Biochemist: The target is the Sigma D regulator from Gammaproteobacteria incertae sedis. Its sequence is MYSGSGEERRARTKNMVDKWLAERQQMLVLYCKLAGVESFDPDKPEKQLLRDFCQLMVDYVAFGHFEVYDRITSGEERRGEVIKVAEAAYPRISEVTESVVSFNDKYDLADHEQSLEDLATDLSILGEELAGRIELEDKLVKALMR

The starting binder, a 65-residue minibinder, is NENLEVVKEILKEEGYEDEDIERILKFLKEKKFKYKDEISRREYIEILRILSKAQKKVFEIRKKQ

Where does it sit?

Structural biologist: On a largely helical surface around target residues H65, F66 and Y90, mainly through its third helix. All structures and binding outcomes here are computed, not measured. Each trial makes replacements in the parent sequence, the best binder so far, and they carry forward only if predicted binding improves.

Biochemist: The first trial is L48F with K56I. In the binder's third helix, L48 rests on target A62 and H65, and K56 on target Y90. What happens?

Structural biologist: The design is predicted to bind far worse. F48 reaches additional target residues, including V58, T97 and V101, while I56 adds target P91. The ring may crowd the helices, though either replacement could be responsible.

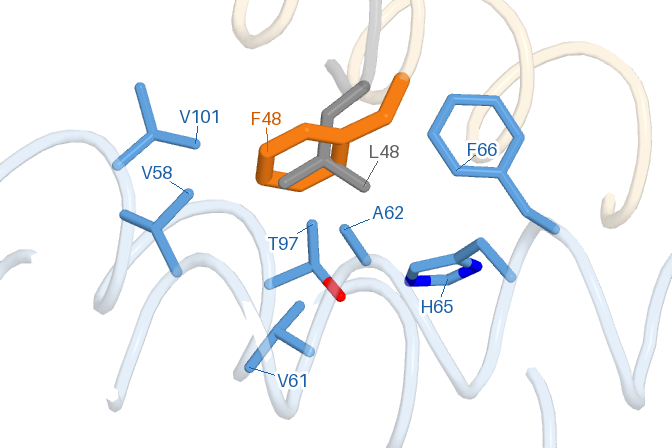
L48F beside target A62, H65 and V101, with the old side chain gray, the new orange and target residues blue. Each close-up shows one of several predicted models, with close polar atoms joined by dashes; the text goes by what most predictions agree on, which may be fewer bonds.

Biochemist: Next come L28V, F33E and S52N. Binder L28 touches target F66, loop residue F33 covers target A62, F63 and F66, and S52 meets target H65 and hydrogen-bonds to Y90.

Structural biologist: Predicted binding is about the same. V28 only grazes target F66, and E33 puts negative charge near target E23. N52 adds hydrogen bonds to target S94, perhaps offsetting those drawbacks.

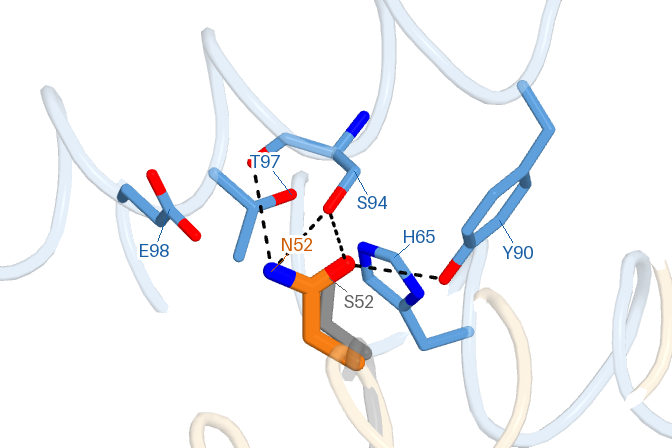
S52N among target H65, Y90, S94 and T97.

Biochemist: What about L48V with S52N, again replacing binder side chains that lie against target H65?

Structural biologist: This pair is predicted to bind better and becomes the parent sequence. V48 sits on target A62 and F66. The longer amide of N52 reaches target S94 and T97 while the Y90 bonds persist. A compact residue beside a well-paired polar one plausibly suits this surface, but neither is isolated.

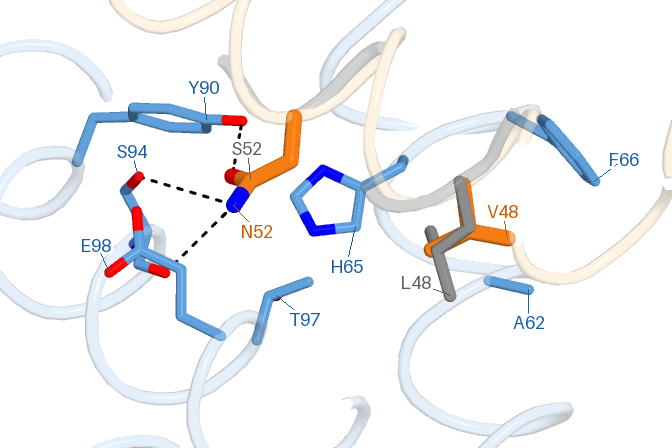
S52N and L48V with target A62, H65, F66, Y90 and S94.

Biochemist: Now V48W and K56E, where the binder's valine touches target A62 and F66 and its lysine lies along target Y90?

Structural biologist: Far worse binding is predicted. W48 presses into target V58, V61, T97 and V100, among others. E56 hydrogen-bonds to target S94 but approaches the like-charged E98. Crowding and repulsion are both plausible.

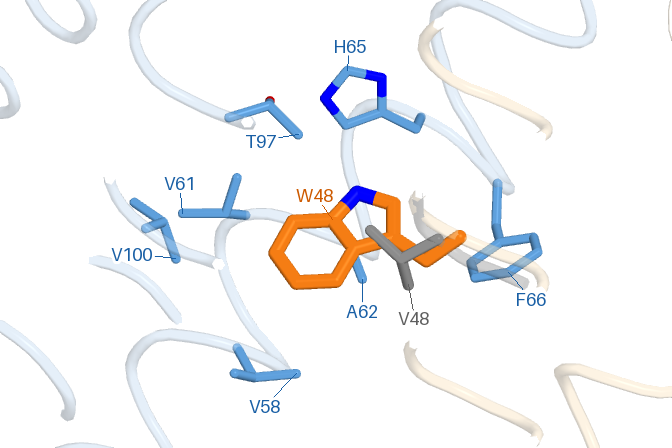
V48W against target V58, V61, H65 and V100.

Biochemist: Take F59W with K63I. Binder F59 nestles among target I72, T73, A86, E87 and Y90, while K63 has no lasting partner.

Structural biologist: That design is predicted to bind much worse. W59 extends to target I83, and I63 meets target E87. The indole may be too large, and a hydrophobe poorly complements that acid.

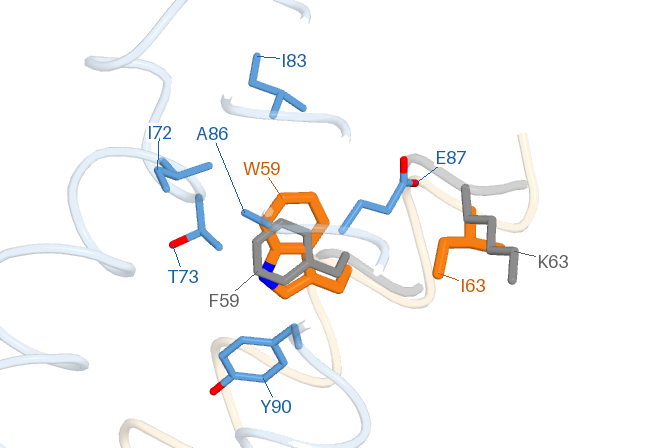
F59W and K63I near target I83, A86, E87 and Y90.

Biochemist: And F27N, K32D and N52R? Binder F27 and K32 lean on target F66, and N52 bonds to target Y90 and S94.

Structural biologist: Predicted binding falls sharply. N27 and D32 have no stable contacts, and R52 keeps only part of the hydrogen bonding. Uncovering the target's F66 ring and weakening that network may both matter.

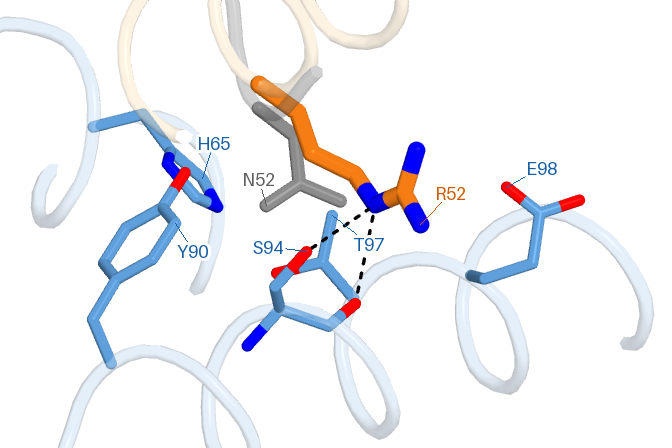
N52R beside target H65, Y90, S94 and T97.

Biochemist: Consider F33W, I47W and K56M. Binder F33 spans target E23, D59, A62, F63, F66 and E67; I47 touches target F66, and K56 target Y90.

Structural biologist: The model has it binding worse. W33 retains only target F66, W47 scarcely reaches it, and M56 adds target P91. The tryptophans cover less despite their size, suggesting a poor shape match.

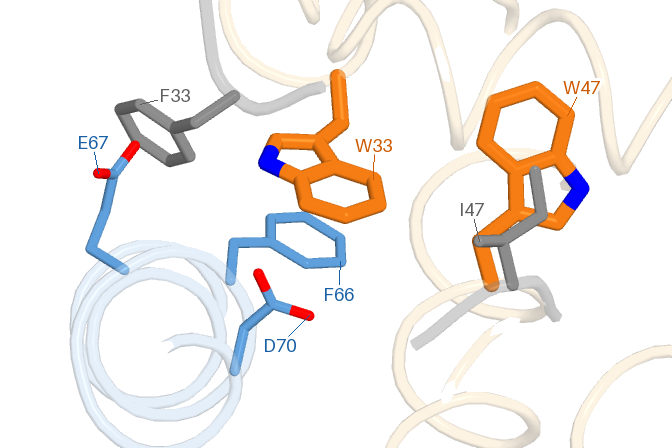
F33W and I47W near target F66, E67 and D70, with the old binder overlaid on the new pose.

Biochemist: What of F33E with N52S, replacing that broad loop contact and the binder's amide at target Y90 and S94?

Structural biologist: It is expected to bind worse. E33 finds no steady partner, S52 makes a sparser network, and binder K36 loses its salt bridge to target D59. F33E was tolerated earlier alongside N52, which fits the idea that asparagine compensates.

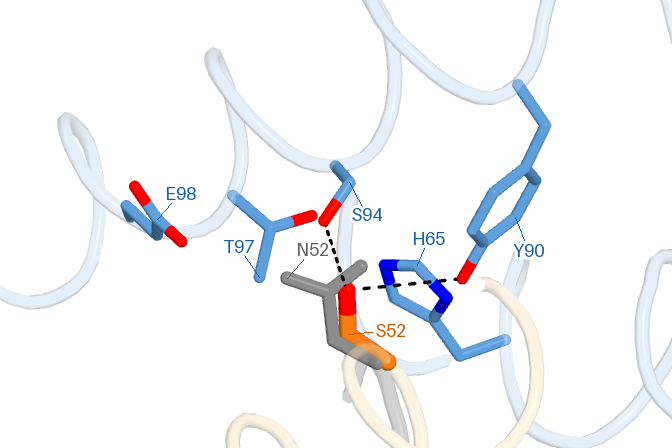
N52S with target H65, Y90, S94 and T97.

Biochemist: Then K56V and K63H, with binder K56 on target Y90 and K63 unengaged?

Structural biologist: Worse binding is the prediction. V56 still touches target Y90, and H63 brushes target E87. Binder N52 loses a hydrogen bond to target S94, and removing lysines near an acidic surface may also hurt.

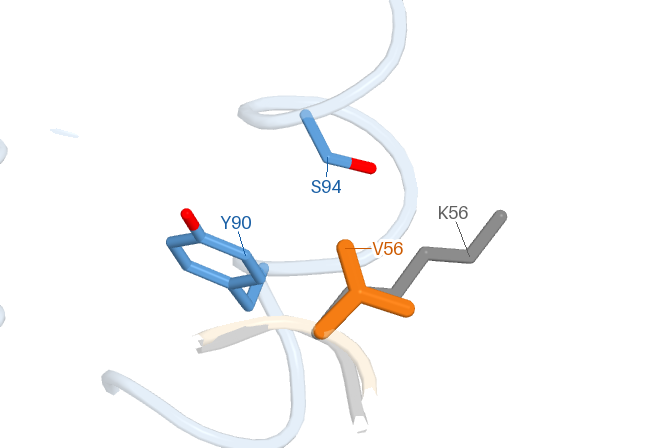
K56V beside target Y90 and S94.

Biochemist: Next are N52A, Q55M and R62K. Binder N52 bonds to target Y90 and S94, Q55 to target H65 and Y90, and R62 to the target backbone at I72 and T73.

Structural biologist: This is predicted to bind far worse, and the binder shifts position. A52 hardly reaches the target, M55 merely rests on target Y69 and Y90, and K62 disengages. Together, the lost hydrogen bonds probably held the helix in register.

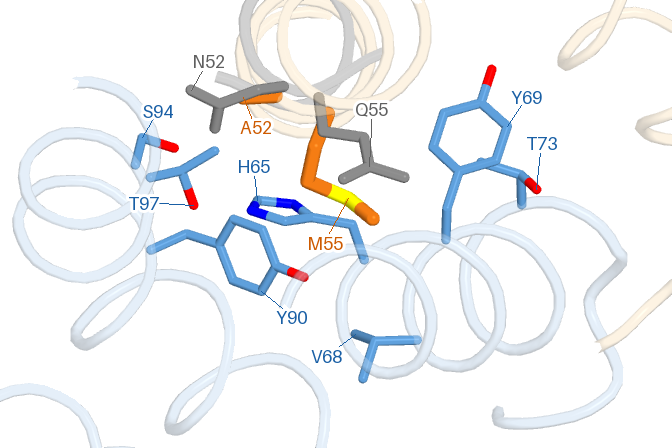
Q55M and N52A among target H65, Y69, Y90 and S94.

Biochemist: How about N3H with R41Y? Binder N3, in the first helix, bonds to target D70 and T73. R41, in the third, bonds to the target's C54 backbone and pairs with D108.

Structural biologist: The pair is predicted to bind worse. H3 keeps the hydrogen bond to target D70 but loses the one to T73. Y41 bonds to target N104 but cannot form a salt bridge, a possible cost on this acidic edge.

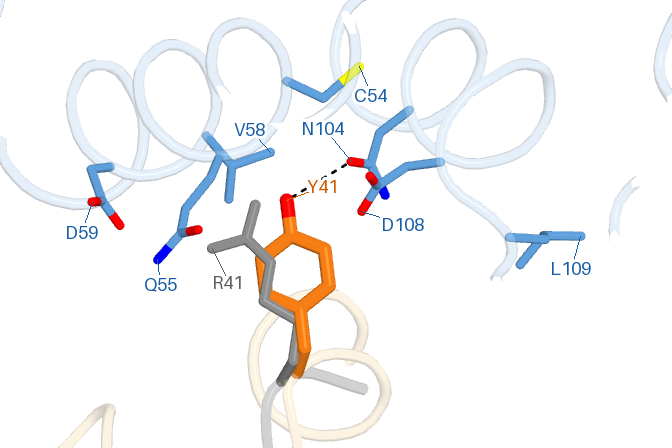
R41Y near target C54, Q55, N104 and D108.

Biochemist: Now K32G, F33Y and Y44F. Binder K32 touches target F66, and F33 covers the patch around target F63. Y44 lies on target V58, A62 and F66 and bonds to D59.

Structural biologist: Here the design is predicted to bind better, making it the parent sequence. Y33 keeps the aromatic packing and adds hydrogen bonds to target E23 and the D59 backbone. F44 stays on target A62 and F66, while G32 barely contributes contact. The new hydroxyl is an attractive explanation, but the replacements share the credit.

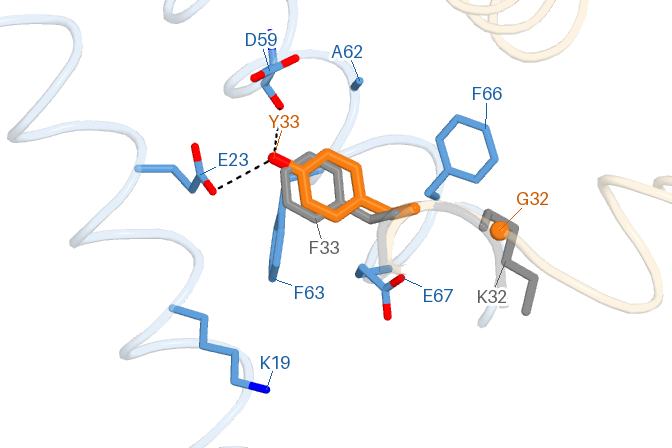
F33Y and K32G with target E23, D59, F63 and F66.

Biochemist: In that binder loop, G32 skims target F66 and K36 touches target D59. What do G32Y and K36R do?

Structural biologist: They are predicted to make binding far worse. Y32 contacts target F66 and R36 forms a salt bridge with target D59, but binder F27 leaves F66 and Y33 stops packing against D59. The added ring may displace its neighbors.

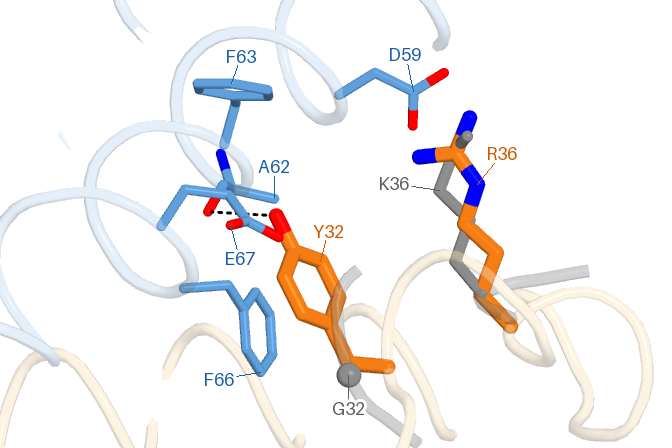
G32Y and K36R near target D59, F63 and F66.

Biochemist: And Q55Y with F59I? Binder Q55 bonds to target H65 and Y90, and F59 sits between target I72, A86 and Y90.

Structural biologist: Computed binding is worse. Y55 trades those bonds for one to target D70, and I59 no longer reaches target I72 or A86. The original amide and ring probably fit more closely.

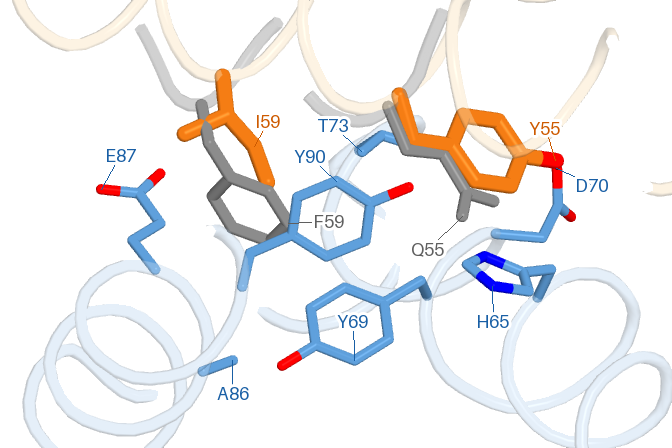
Q55Y and F59I among target H65, D70, A86 and Y90.

Biochemist: Suppose K36R comes with L51V, where binder K36 touches target D59 and L51 rests on target H65 and F66?

Structural biologist: Predicted binding hardly changes. R36 again pairs with target D59, while V51 makes only faint contacts, so the effects may cancel. This also points toward G32Y as the earlier liability.

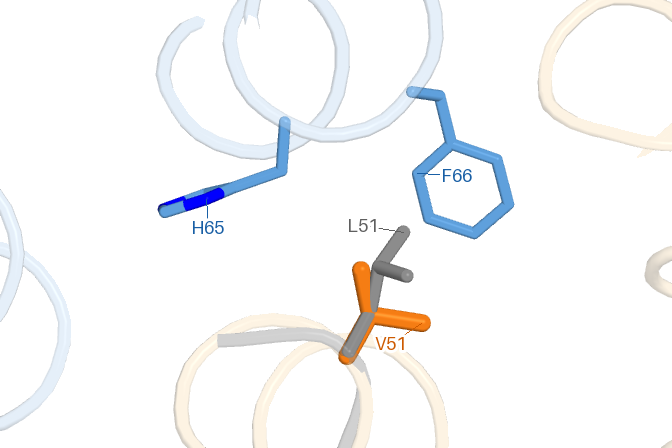
L51V beside target H65 and F66.

Biochemist: What about R41K and F59Y? Binder R41 now bonds to the target's Q55 backbone and pairs with D59; F59 occupies its site beside target A86 and Y90.

Structural biologist: The result is predicted to bind worse. K41 switches to target N104 and D108, and Y59 keeps the same neighbors without gaining a hydrogen bond. The contacts do not clearly explain the decline.

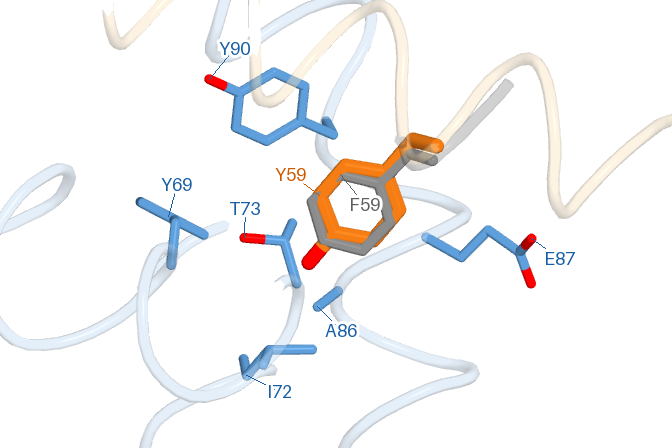
F59Y among target I72, A86, E87 and Y90.

Biochemist: Which design is best overall?

Structural biologist: The one carrying K32G, F33Y, Y44F, L48V and S52N. It is predicted to bind far better than the start, with a confidently modeled interface: NENLEVVKEILKEEGYEDEDIERILKFLKEKGYKYKDEISRREFIEIVRILNKAQKKVFEIRKKQ

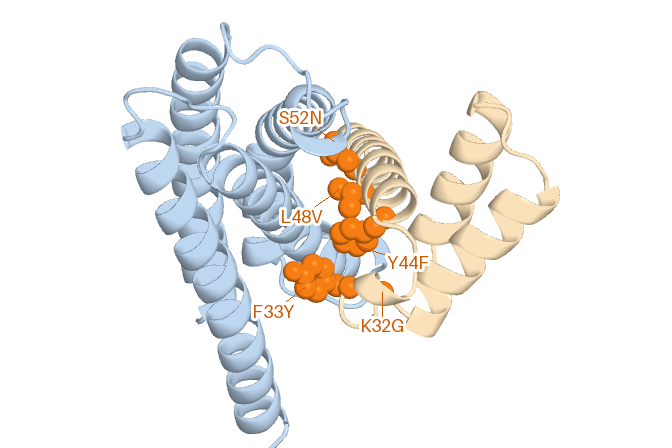
The final complex, with the target pale blue, the binder pale orange and side chains differing from the start as orange spheres.

Biochemist: So what does this target want from a binder?

Structural biologist: The predictions favor hydrophobic cover for target A62 and F66, supplied by binder F27, L28, F44, L51 and a compact V48. They favor a loop with glycine at binder position 32 and tyrosine at 33, whose hydroxyl reaches target E23. Binder amides N52 and Q55 suit target H65, Y90 and S94, with F59 filling the adjacent hollow. At the edges, binder N3 and R62 hold the region around target T73, R41 meets target D59, and K56 lies on target Y90.

Since replacements came in groups, individual preferences remain inferences. The predictions argue against bulky rings at binder positions 32 and 48, tryptophan at 33 or 59, acids facing target acids, and stripping the central hydrogen bonds. Extra contacts alone do not ensure better predicted binding.